Target, the type II secretion system protein E domain-containing protein from the Microgenomates group of bacteria: MDLGAEPFLIASVLTAVEAQRIVRRICPSCKTSYSPPPEIVSDFKNILGNLYPQDLKELVIYKGKGCKECNNSGYLGRIGIYETIMVTSSIAKMVLERSSAEAIEKQAVSEGMITMFQDGYLKILNGITTLEEILRVAKE

Starting minibinder: RNRFVLYANEDGDDVVVAYADDPEAAKALEEYPDPYRPTFEDDDDDPSDILRALLAILAFLARRRRR

The predicted pose of the binder on its target:
Amino acid sequence: MDLGAEPFLIASVLTAVEAQRIVRRICPSCKTSYSPPPEIVSDFKNILGNLYPQDLKELVIYKGKGCKECNNSGYLGRIGIYETIMVTSSIAKMVLERSSAEAIEKQAVSEGMITMFQDGYLKILNGITTLEEILRVAKE
Amino acid sequence: RNRFVLYANEDGDDVVVAYADDPEAAKALEEYPDPYRPTFEDDDDDPSDILRALLAILAFLARRRRR
């Protein structure tokens, strides 16, 4: 491994790295709500952490029933979910020191990064996409 | 702002991009290997494609600067 450059110098050449995945949007014409089972509620709390709404008494999420507008798929249109890591001097130093992926992610989150699945789960809460779509891109 | 695609799948749905403001880094990133070639196949527990891309970019730029 030939990483002889100072961590601060490397940070000066990169600003950010961004990953994108695409999911389908719920069809607005047949959108309907439901309450997921408790293990799914636990997943939302675990993934979102402090982003989980503290005043939320019951988790309600959404799906499309299927209609003529969406050719019975329940989806109409697409939206991106994103993860953007800012290449701060701290992040660049950790990369150069070969810190674990877990440690780098934890540091990035402490600096304000929202993980891709956190972004996806927030979009589920807002009725934009479904749990099924987010889980589908997680496997890929 | 200089935006460089590091990876994209065949459908263009899964994309990783880098942003670099330095002209020399931007030029080197244009020479980054085929963005459609998988570079992230070695670990099942990797939390995101971003970390692998960042490691590859930093290693690539470090080698370029030594030439």
């Amino acid at each position: 491994m030939d990483l002889g450059a100072e961590p601060f110098l490397i940070a000066s050449v990169l600003t950010a790295v961004e990953a994108q995945r695409i999911v389908r949007r719920i069809c607005p014409s047949c959108k309907t709500s439901y309450s997921p089972p408790p293990e799914i509620v636990s997943d939302f709390k675990n993934i979102l952490g402090n982003l989980y709404p503290q005043d939320l008494k019951e988790l309600v999420i959404y799906k499309g029933k299927g209609c003529k507008e969406c050719n019975n798929s329940g989806y109409l249109g697409r939206i991106g979910i994103y993860e953007t890591i800012m290449v701060t001097s701290s992040i660049a130093k950790m990369v150069l020191e070969r810190s674990s992926a877990e440690a780098i992610e934890k540091q990035a989150v402490s600096e304000g990064m929202i993980t891709m699945f956190q972004d996806g789960y927030l979009k589920i809460l807002n009725g934009i996409t479904t749990l099924e779509e987010i889980l589908r891109v997680a496997k890929e | 702002r200089n935006r460089f695609v590091l990876y994209a799948n065949e459908d263009g749905d899964d994309v990783v991009v880098a942003y670099a403001d330095d002209p020399e880094a931007a030029k080197a990133l244009e020479e980054y290997p085929d963005p459609y070639r998988p570079t992230f196949e070695d670990d099942d527990d990797d939390p995101s494609d971003i970390l692998r891309a960042l490691l590859a970019i930093l290693a690539f730029l470090a080698r370029r600067r030594r030439r």

All structures and binding outcomes here were computed, and none was measured.

## Variant 1

Binder Ala25, resting against target Val13, was changed to Tyr, and Asp49, salt-bridged to target Arg21, to His. The pair was expected to weaken the complex. No reliable pose emerged; crowding or the lost charge could have been responsible.

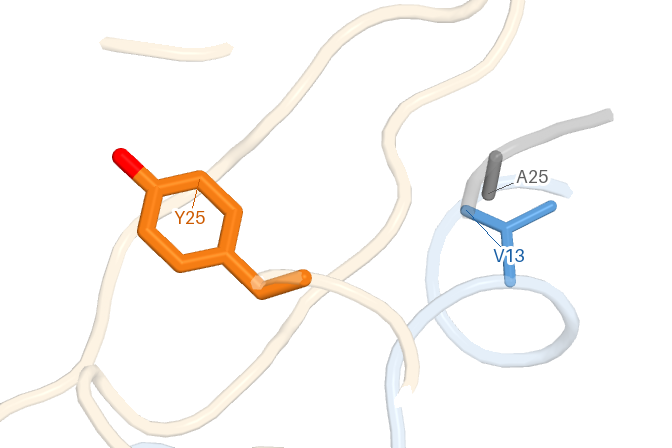
Ala25 to Tyr overlaid on the baseline pose near target Val13, with the old side chain gray, the new orange and target residues blue. Throughout, dashed lines are the polar contacts of just the one model drawn; the description keeps to bonds found in a majority of the models.

## Variant 2

Binder Asp14, salt-bridged to target Arg21 but near Glu140, became Phe. Arg65, grazing target Leu9 and Ile10, became Glu. Predicted recognition of the target was poorer. The placement was uncertain, perhaps because Phe cannot pair with a charge.

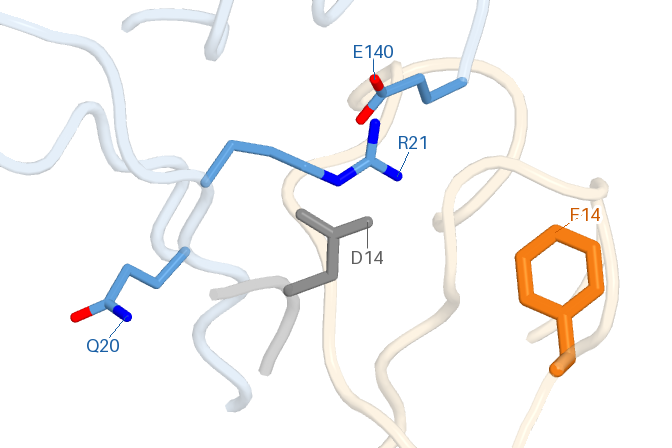
Asp14 to Phe overlaid on the baseline pose, with target Gln20, Arg21 and Glu140.

## Variant 3

Binder Asp14, the partner of target Arg21, became Leu, and Ala20, brushing target residues 13–15, became Ile. These rendered the binder less potent in the prediction. No dependable complex formed, again possibly for want of the acid.

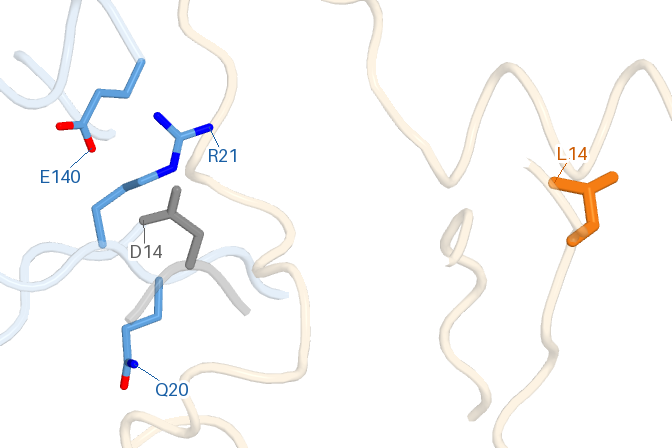
Asp14 to Leu overlaid on the baseline pose, with target Gln20, Arg21 and Glu140.

## Variant 4

The binder received Gly12 to Ser, Tyr19 to Phe and Ala20 to Gly. Gly12 had skimmed target Gln20, and Ala20 target residues 13–15; Tyr19 had paired with the backbone of target Thr15 and Ala16 and hydrogen-bonded to Glu18. The modelled interaction was weakened. With the pose unresolved, the cause stayed unclear.

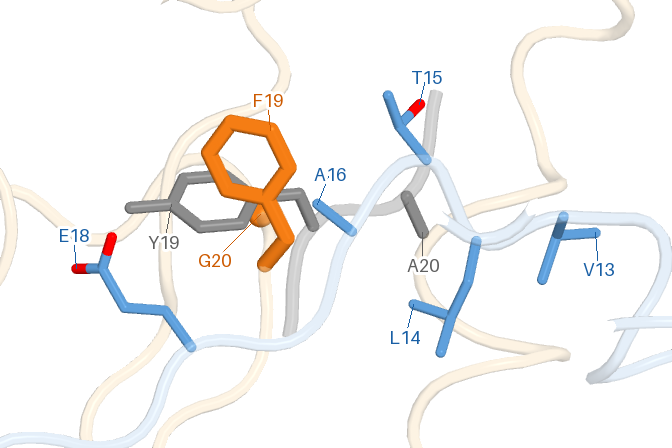
Tyr19 to Phe and Ala20 to Gly, with target Val13 through Ala16 and Glu18.

## Variant 5

Binder Tyr19, bonded to target Glu18, became Phe, and Ala62, against target Leu3, became Glu. With both present, the binder's hold was predicted to loosen. No trustworthy pose resulted; a charge beside leucine may have been unfavorable, but its effect was not isolated.

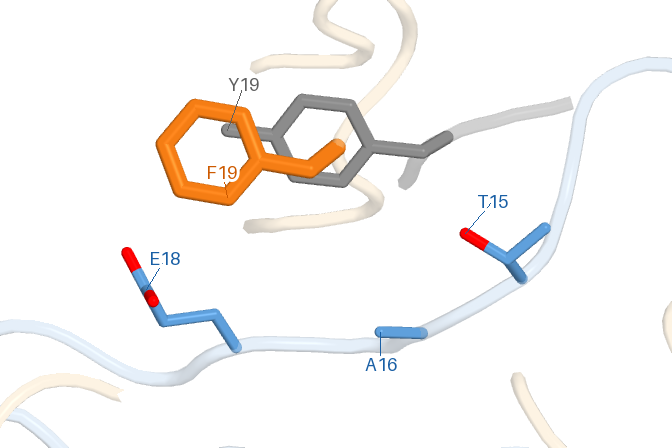
Tyr19 to Phe, with target Thr15, Ala16 and Glu18.

## Variant 6

Binder Leu58, against target Ile10, Leu14 and Val95, became Ile, and Arg65, at the fringe of target Leu9 and Ile10, became Ala. The complex was expected to be about as strong as before, and the baseline stayed. Ile58 retained target Ile10 and Val95, while Ala65 made no lasting contact, suggesting that Arg65 contributed little.

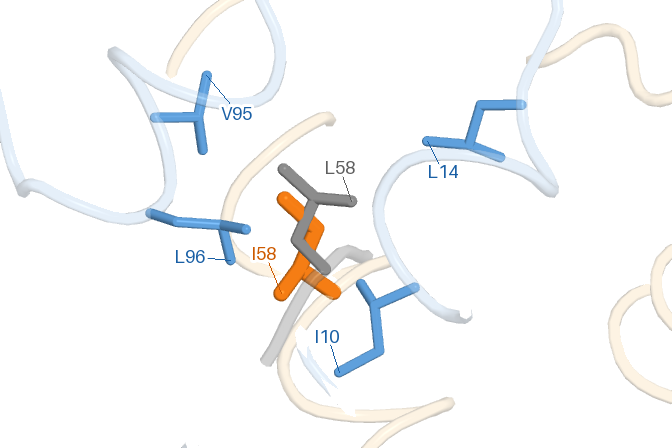
Leu58 to Ile, with target Ile10, Leu14, Val95 and Leu96.

## Variant 7

Binder Asp13, backbone-bonded to target Ile22 and salt-bridged to Arg78, became Leu. Ala59, just reaching target Leu3, became Val. Computed recognition was poorer. The binder could not be placed reliably, plausibly because the salt bridge was removed.

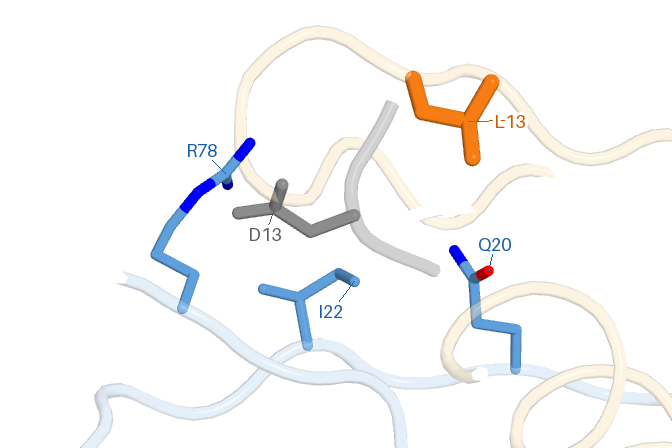
Asp13 to Leu overlaid on the baseline pose, with target Gln20, Ile22 and Arg78.

## Variant 8

The binder received Val17 to Thr, Asp21 to Arg and Leu51 to Ile. Val17 had paired with and leaned on target Glu18, Asp21 had hydrogen-bonded to target Thr15, and Leu51 had met target Ala101 and Ile104. Together the substitutions rendered the binder far more potent in the prediction, and this became the baseline.

Thr17 kept the backbone pairing and Ile51 its hydrophobic partners. Binder Arg21 lay along target residues 11–14 and hydrogen-bonded to the backbone of Ala11, Val13, Leu14 and Val87. Arginine's reach and hydrogen-bond donors suit exposed carbonyls, making it the likeliest contributor, though it was not tested alone.

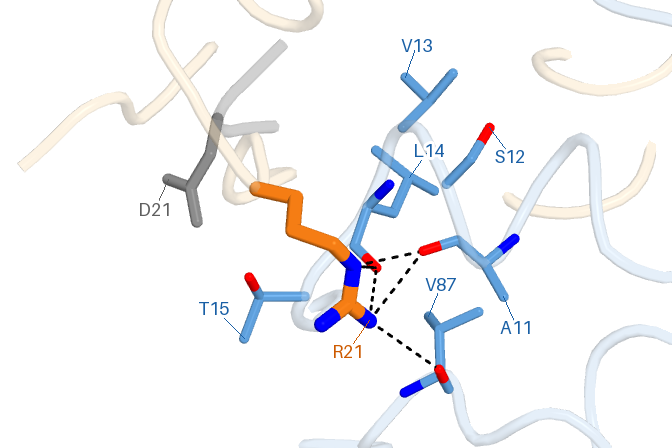
Asp21 to Arg, with target Ala11 through Thr15 and Val87.

## Variant 9

Binder Tyr19, paired with target Thr15 and Ala16, became Pro, and Asp49, bridging to target Arg21, became Gln. The predicted interaction was greatly weakened. No credible pose remained, probably because proline lacks the amide hydrogen for strand pairing and glutamine lacks the charge.

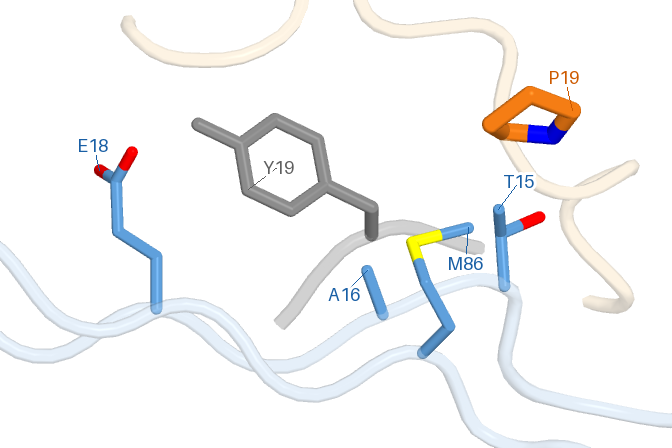
Tyr19 to Pro overlaid on the baseline pose, with target Thr15, Ala16 and Glu18.

## Variant 10

Binder Ala20, lightly touching target Val13 and Thr15, became Gly, and Arg65, grazing target Ala5, became Lys. With these in place, the hold was expected to loosen. Lys65 reached target Leu9, but binder Leu29 lost target Val13 and binder Leu61 lost target Leu9. Glycine may have made the strand too flexible.

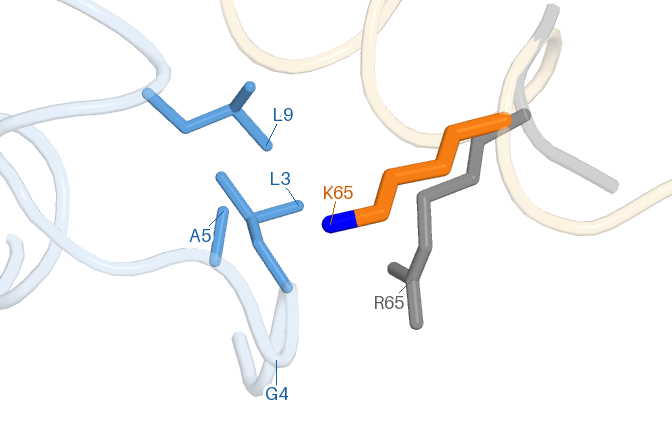
Arg65 to Lys, with target Leu3, Gly4, Ala5 and Leu9.

## Variant 11

Binder Asp46, without a stable target contact, became Ala, and Leu58, now against target Leu96, became Asp. The pair was expected to strengthen the complex and was carried forward. Ala46 stayed clear, Asp58 met target Ile10 and Val95, binder Pro47 reached target Ala101, and binder Ile50 added target Glu18 and Met113. The helix may have seated better, although an acid beside hydrophobic residues did not obviously explain the gain.

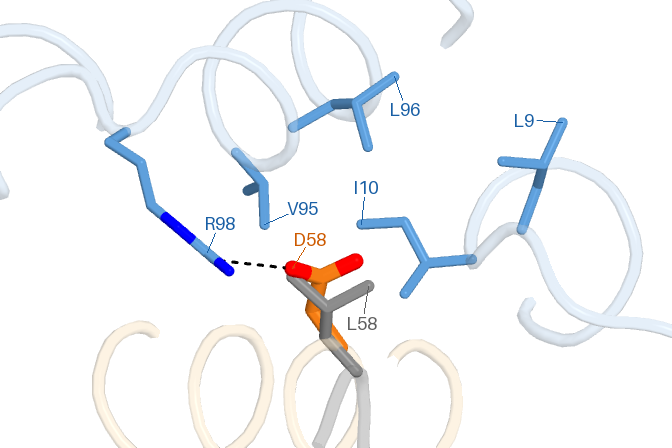
Leu58 to Asp, with target Ile10, Val95, Leu96 and Arg98.

## Variant 12

The binder received Tyr19 to Asn, Arg21 to Phe and Asp49 to His. These residues had respectively paired with target Thr15 and Ala16, gripped the backbone around target Leu14, and bridged to target Arg21. Predicted recognition was much poorer. No convincing pose was found, probably because several anchors were altered at once.

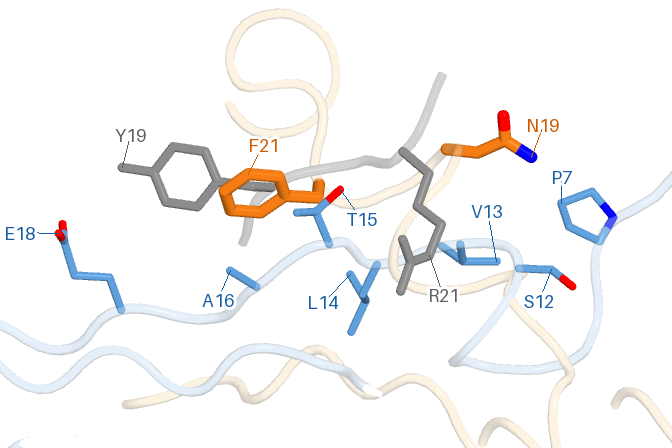
Arg21 to Phe and Tyr19 to Asn overlaid on the baseline pose, with target Ser12 through Ala16 and Glu18.

## Variant 13

Binder Tyr19, still paired with target Thr15 and Ala16 but no longer bonded to Glu18, became Phe. Leu55, hardly reaching target Val95, became Phe too. This rendered the binder more potent in the model and set a new baseline.

Phe19 preserved the pairing, while Phe55 settled against target Val95, Arg98 and Ile104, and binder Asp58 now formed a salt bridge with target Arg98. The larger ring at 55 probably filled unused space. Phe19 had also appeared in two poorer variants, so it was not evidently helpful by itself.

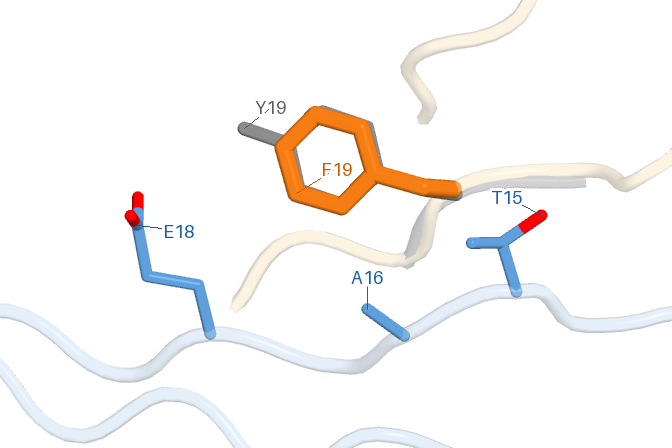
Tyr19 to Phe, with target Thr15, Ala16 and Glu18.

## Variant 14

The binder received Phe19 to Leu, Ala25 to Ile and Leu54 to Gln. The old side chains had touched target Ala16, target Val13, and target Ile85 and Val95, respectively. The computed interaction was severely weakened. Leu19 and Ile25 kept their partners, but Gln54 disengaged, the binder shifted, and its Asp14 lost the bridge to target Arg21. A polar amide likely suited the hydrophobic patch poorly.

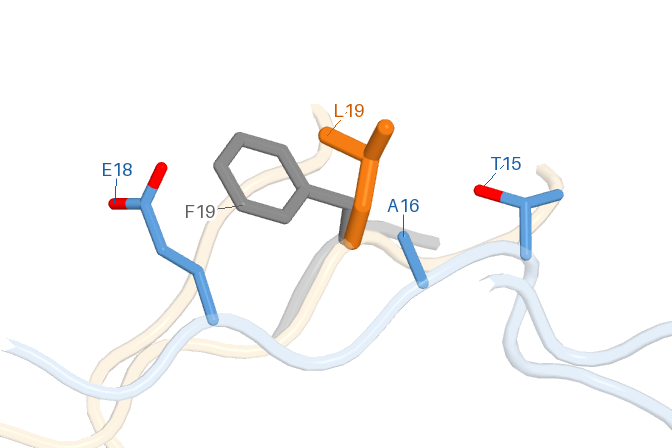
Phe19 to Leu, with target Thr15, Ala16 and Glu18.

## Variant 15

Binder Asp14, bridging to target Arg21, became Phe, and Phe19, against target Ala16, reverted to Tyr. Given both, the hold was predicted to loosen. Tyr19 regained its hydrogen bond to target Glu18, but Phe14 merely leaned on target Arg21, and binder Asp13 lost target Arg78. The missing salt bridges probably outweighed the gain.

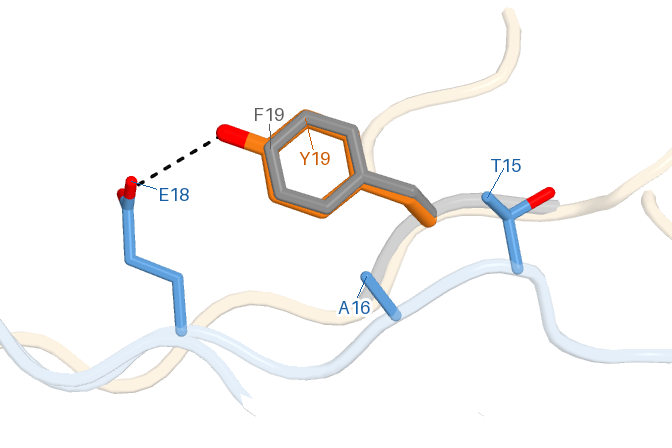
Phe19 to Tyr, with target Thr15, Ala16 and Glu18.

## Variant 16

Binder Asp14, paired with target Arg21, again became Phe, while Ala20, skimming target Val13 and Thr15, became Ile. The pair was expected to weaken the complex greatly. Ile20 made only glancing contact, and the bridges to target Arg21 and Arg78 from this loop vanished again. Every variant replacing Asp14 had fared worse, suggesting that its charge mattered, although it was never changed alone.

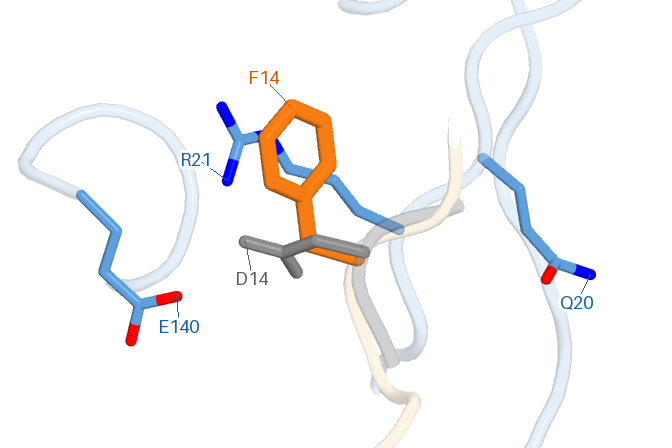
Asp14 to Phe, with target Gln20, Arg21 and Glu140.

## Variant 17

The binder received Val15 to Lys, Arg37 to Glu and Asp58 to Phe. Val15 had paired with target Gln20, Arg37 had no persistent contact, and Asp58 had touched target Ile10 and Val95 while bridging to Arg98. Modelled recognition was poorer. Lys15 kept the pairing and Glu37 remained away from the target. Phe58 added target Ala5 and Leu96 but gave up the salt bridge, possibly a poor trade.

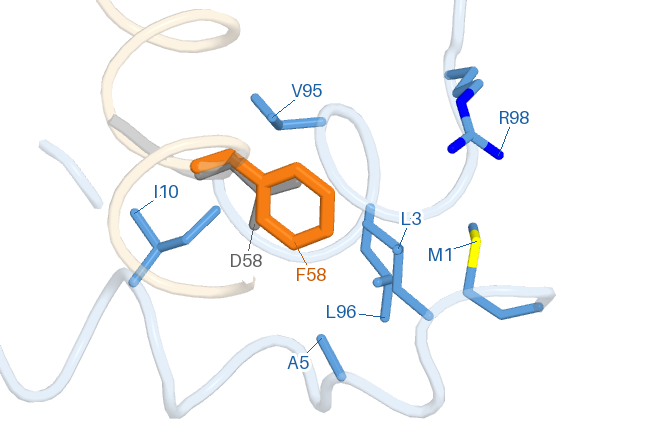
Asp58 to Phe, with target Ala5, Ile10, Val95, Leu96 and Arg98.

## Variant 18

Binder Val16, brushing target residues 17–19, became Ile, as did Leu54, which lay against target Ile85 and Val95. These rendered the binder less potent by prediction. Ile16 remained marginal and Ile54 added target Val17, but binder Phe55 lost target Arg98 and binder Leu61 lost target Leu9. Branching near the backbone at 54 may have disturbed the helix's fit.

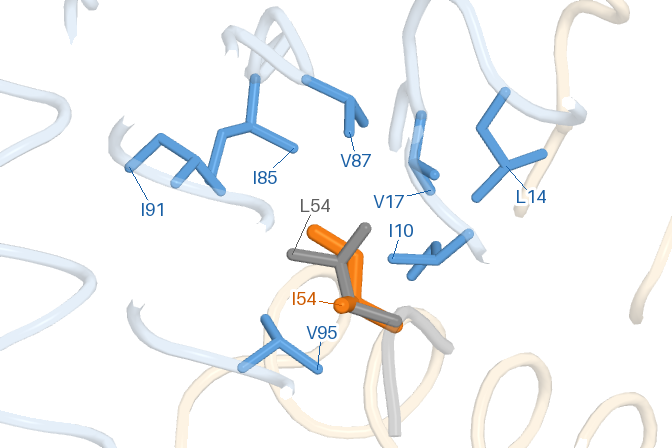
Leu54 to Ile, with target Val17, Ile85 and Val95.

## The final design

Variant 13 was the best overall, with a confidently modelled interface and far better predicted binding than the start. It carried Val17 to Thr, Tyr19 to Phe, Asp21 to Arg, Asp46 to Ala, Leu51 to Ile, Leu55 to Phe and Leu58 to Asp.

Final sequence: RNRFVLYANEDGDDVVTAFARDPEAAKALEEYPDPYRPTFEDDDDAPSDIIRALFAIDAFLARRRRR

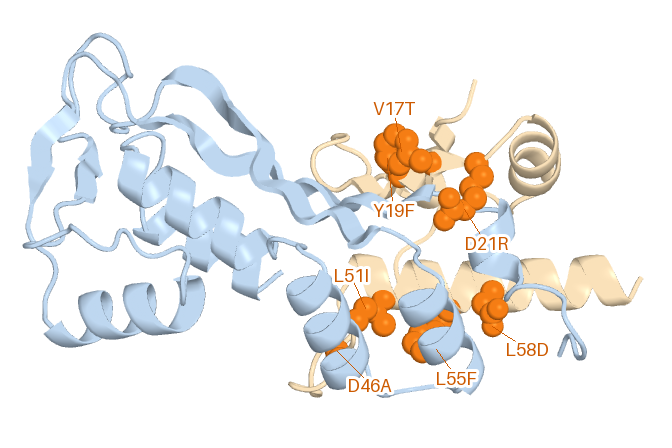
The final complex, with the target pale blue, the binder pale orange and side chains that differ from the start as orange spheres.

The predictions favored a binder strand pairing through positions 15, 17 and 19 with target residues 15–20, with an aromatic ring at 19 and Arg at 21 to bond the backbone around target Leu14. They favored acids facing the target's arginines: binder Asp13 for Arg78, Asp14 and Asp49 for Arg21, and Asp58 for Arg98. On the binder's helix, they favored hydrophobic Ile50, Ile51, Leu54, Phe55, Ile57 and Leu61, covering the target surface that includes Ile10, Leu14, Ile85, Val95 and Ile104.

They disfavored variants that removed those acids, put Pro at 19, replaced Ala20 with Gly or Ile, enlarged Ala25, or exchanged Leu54 for Gln or Ile. Because substitutions always came in groups, each single-position preference remained an inference.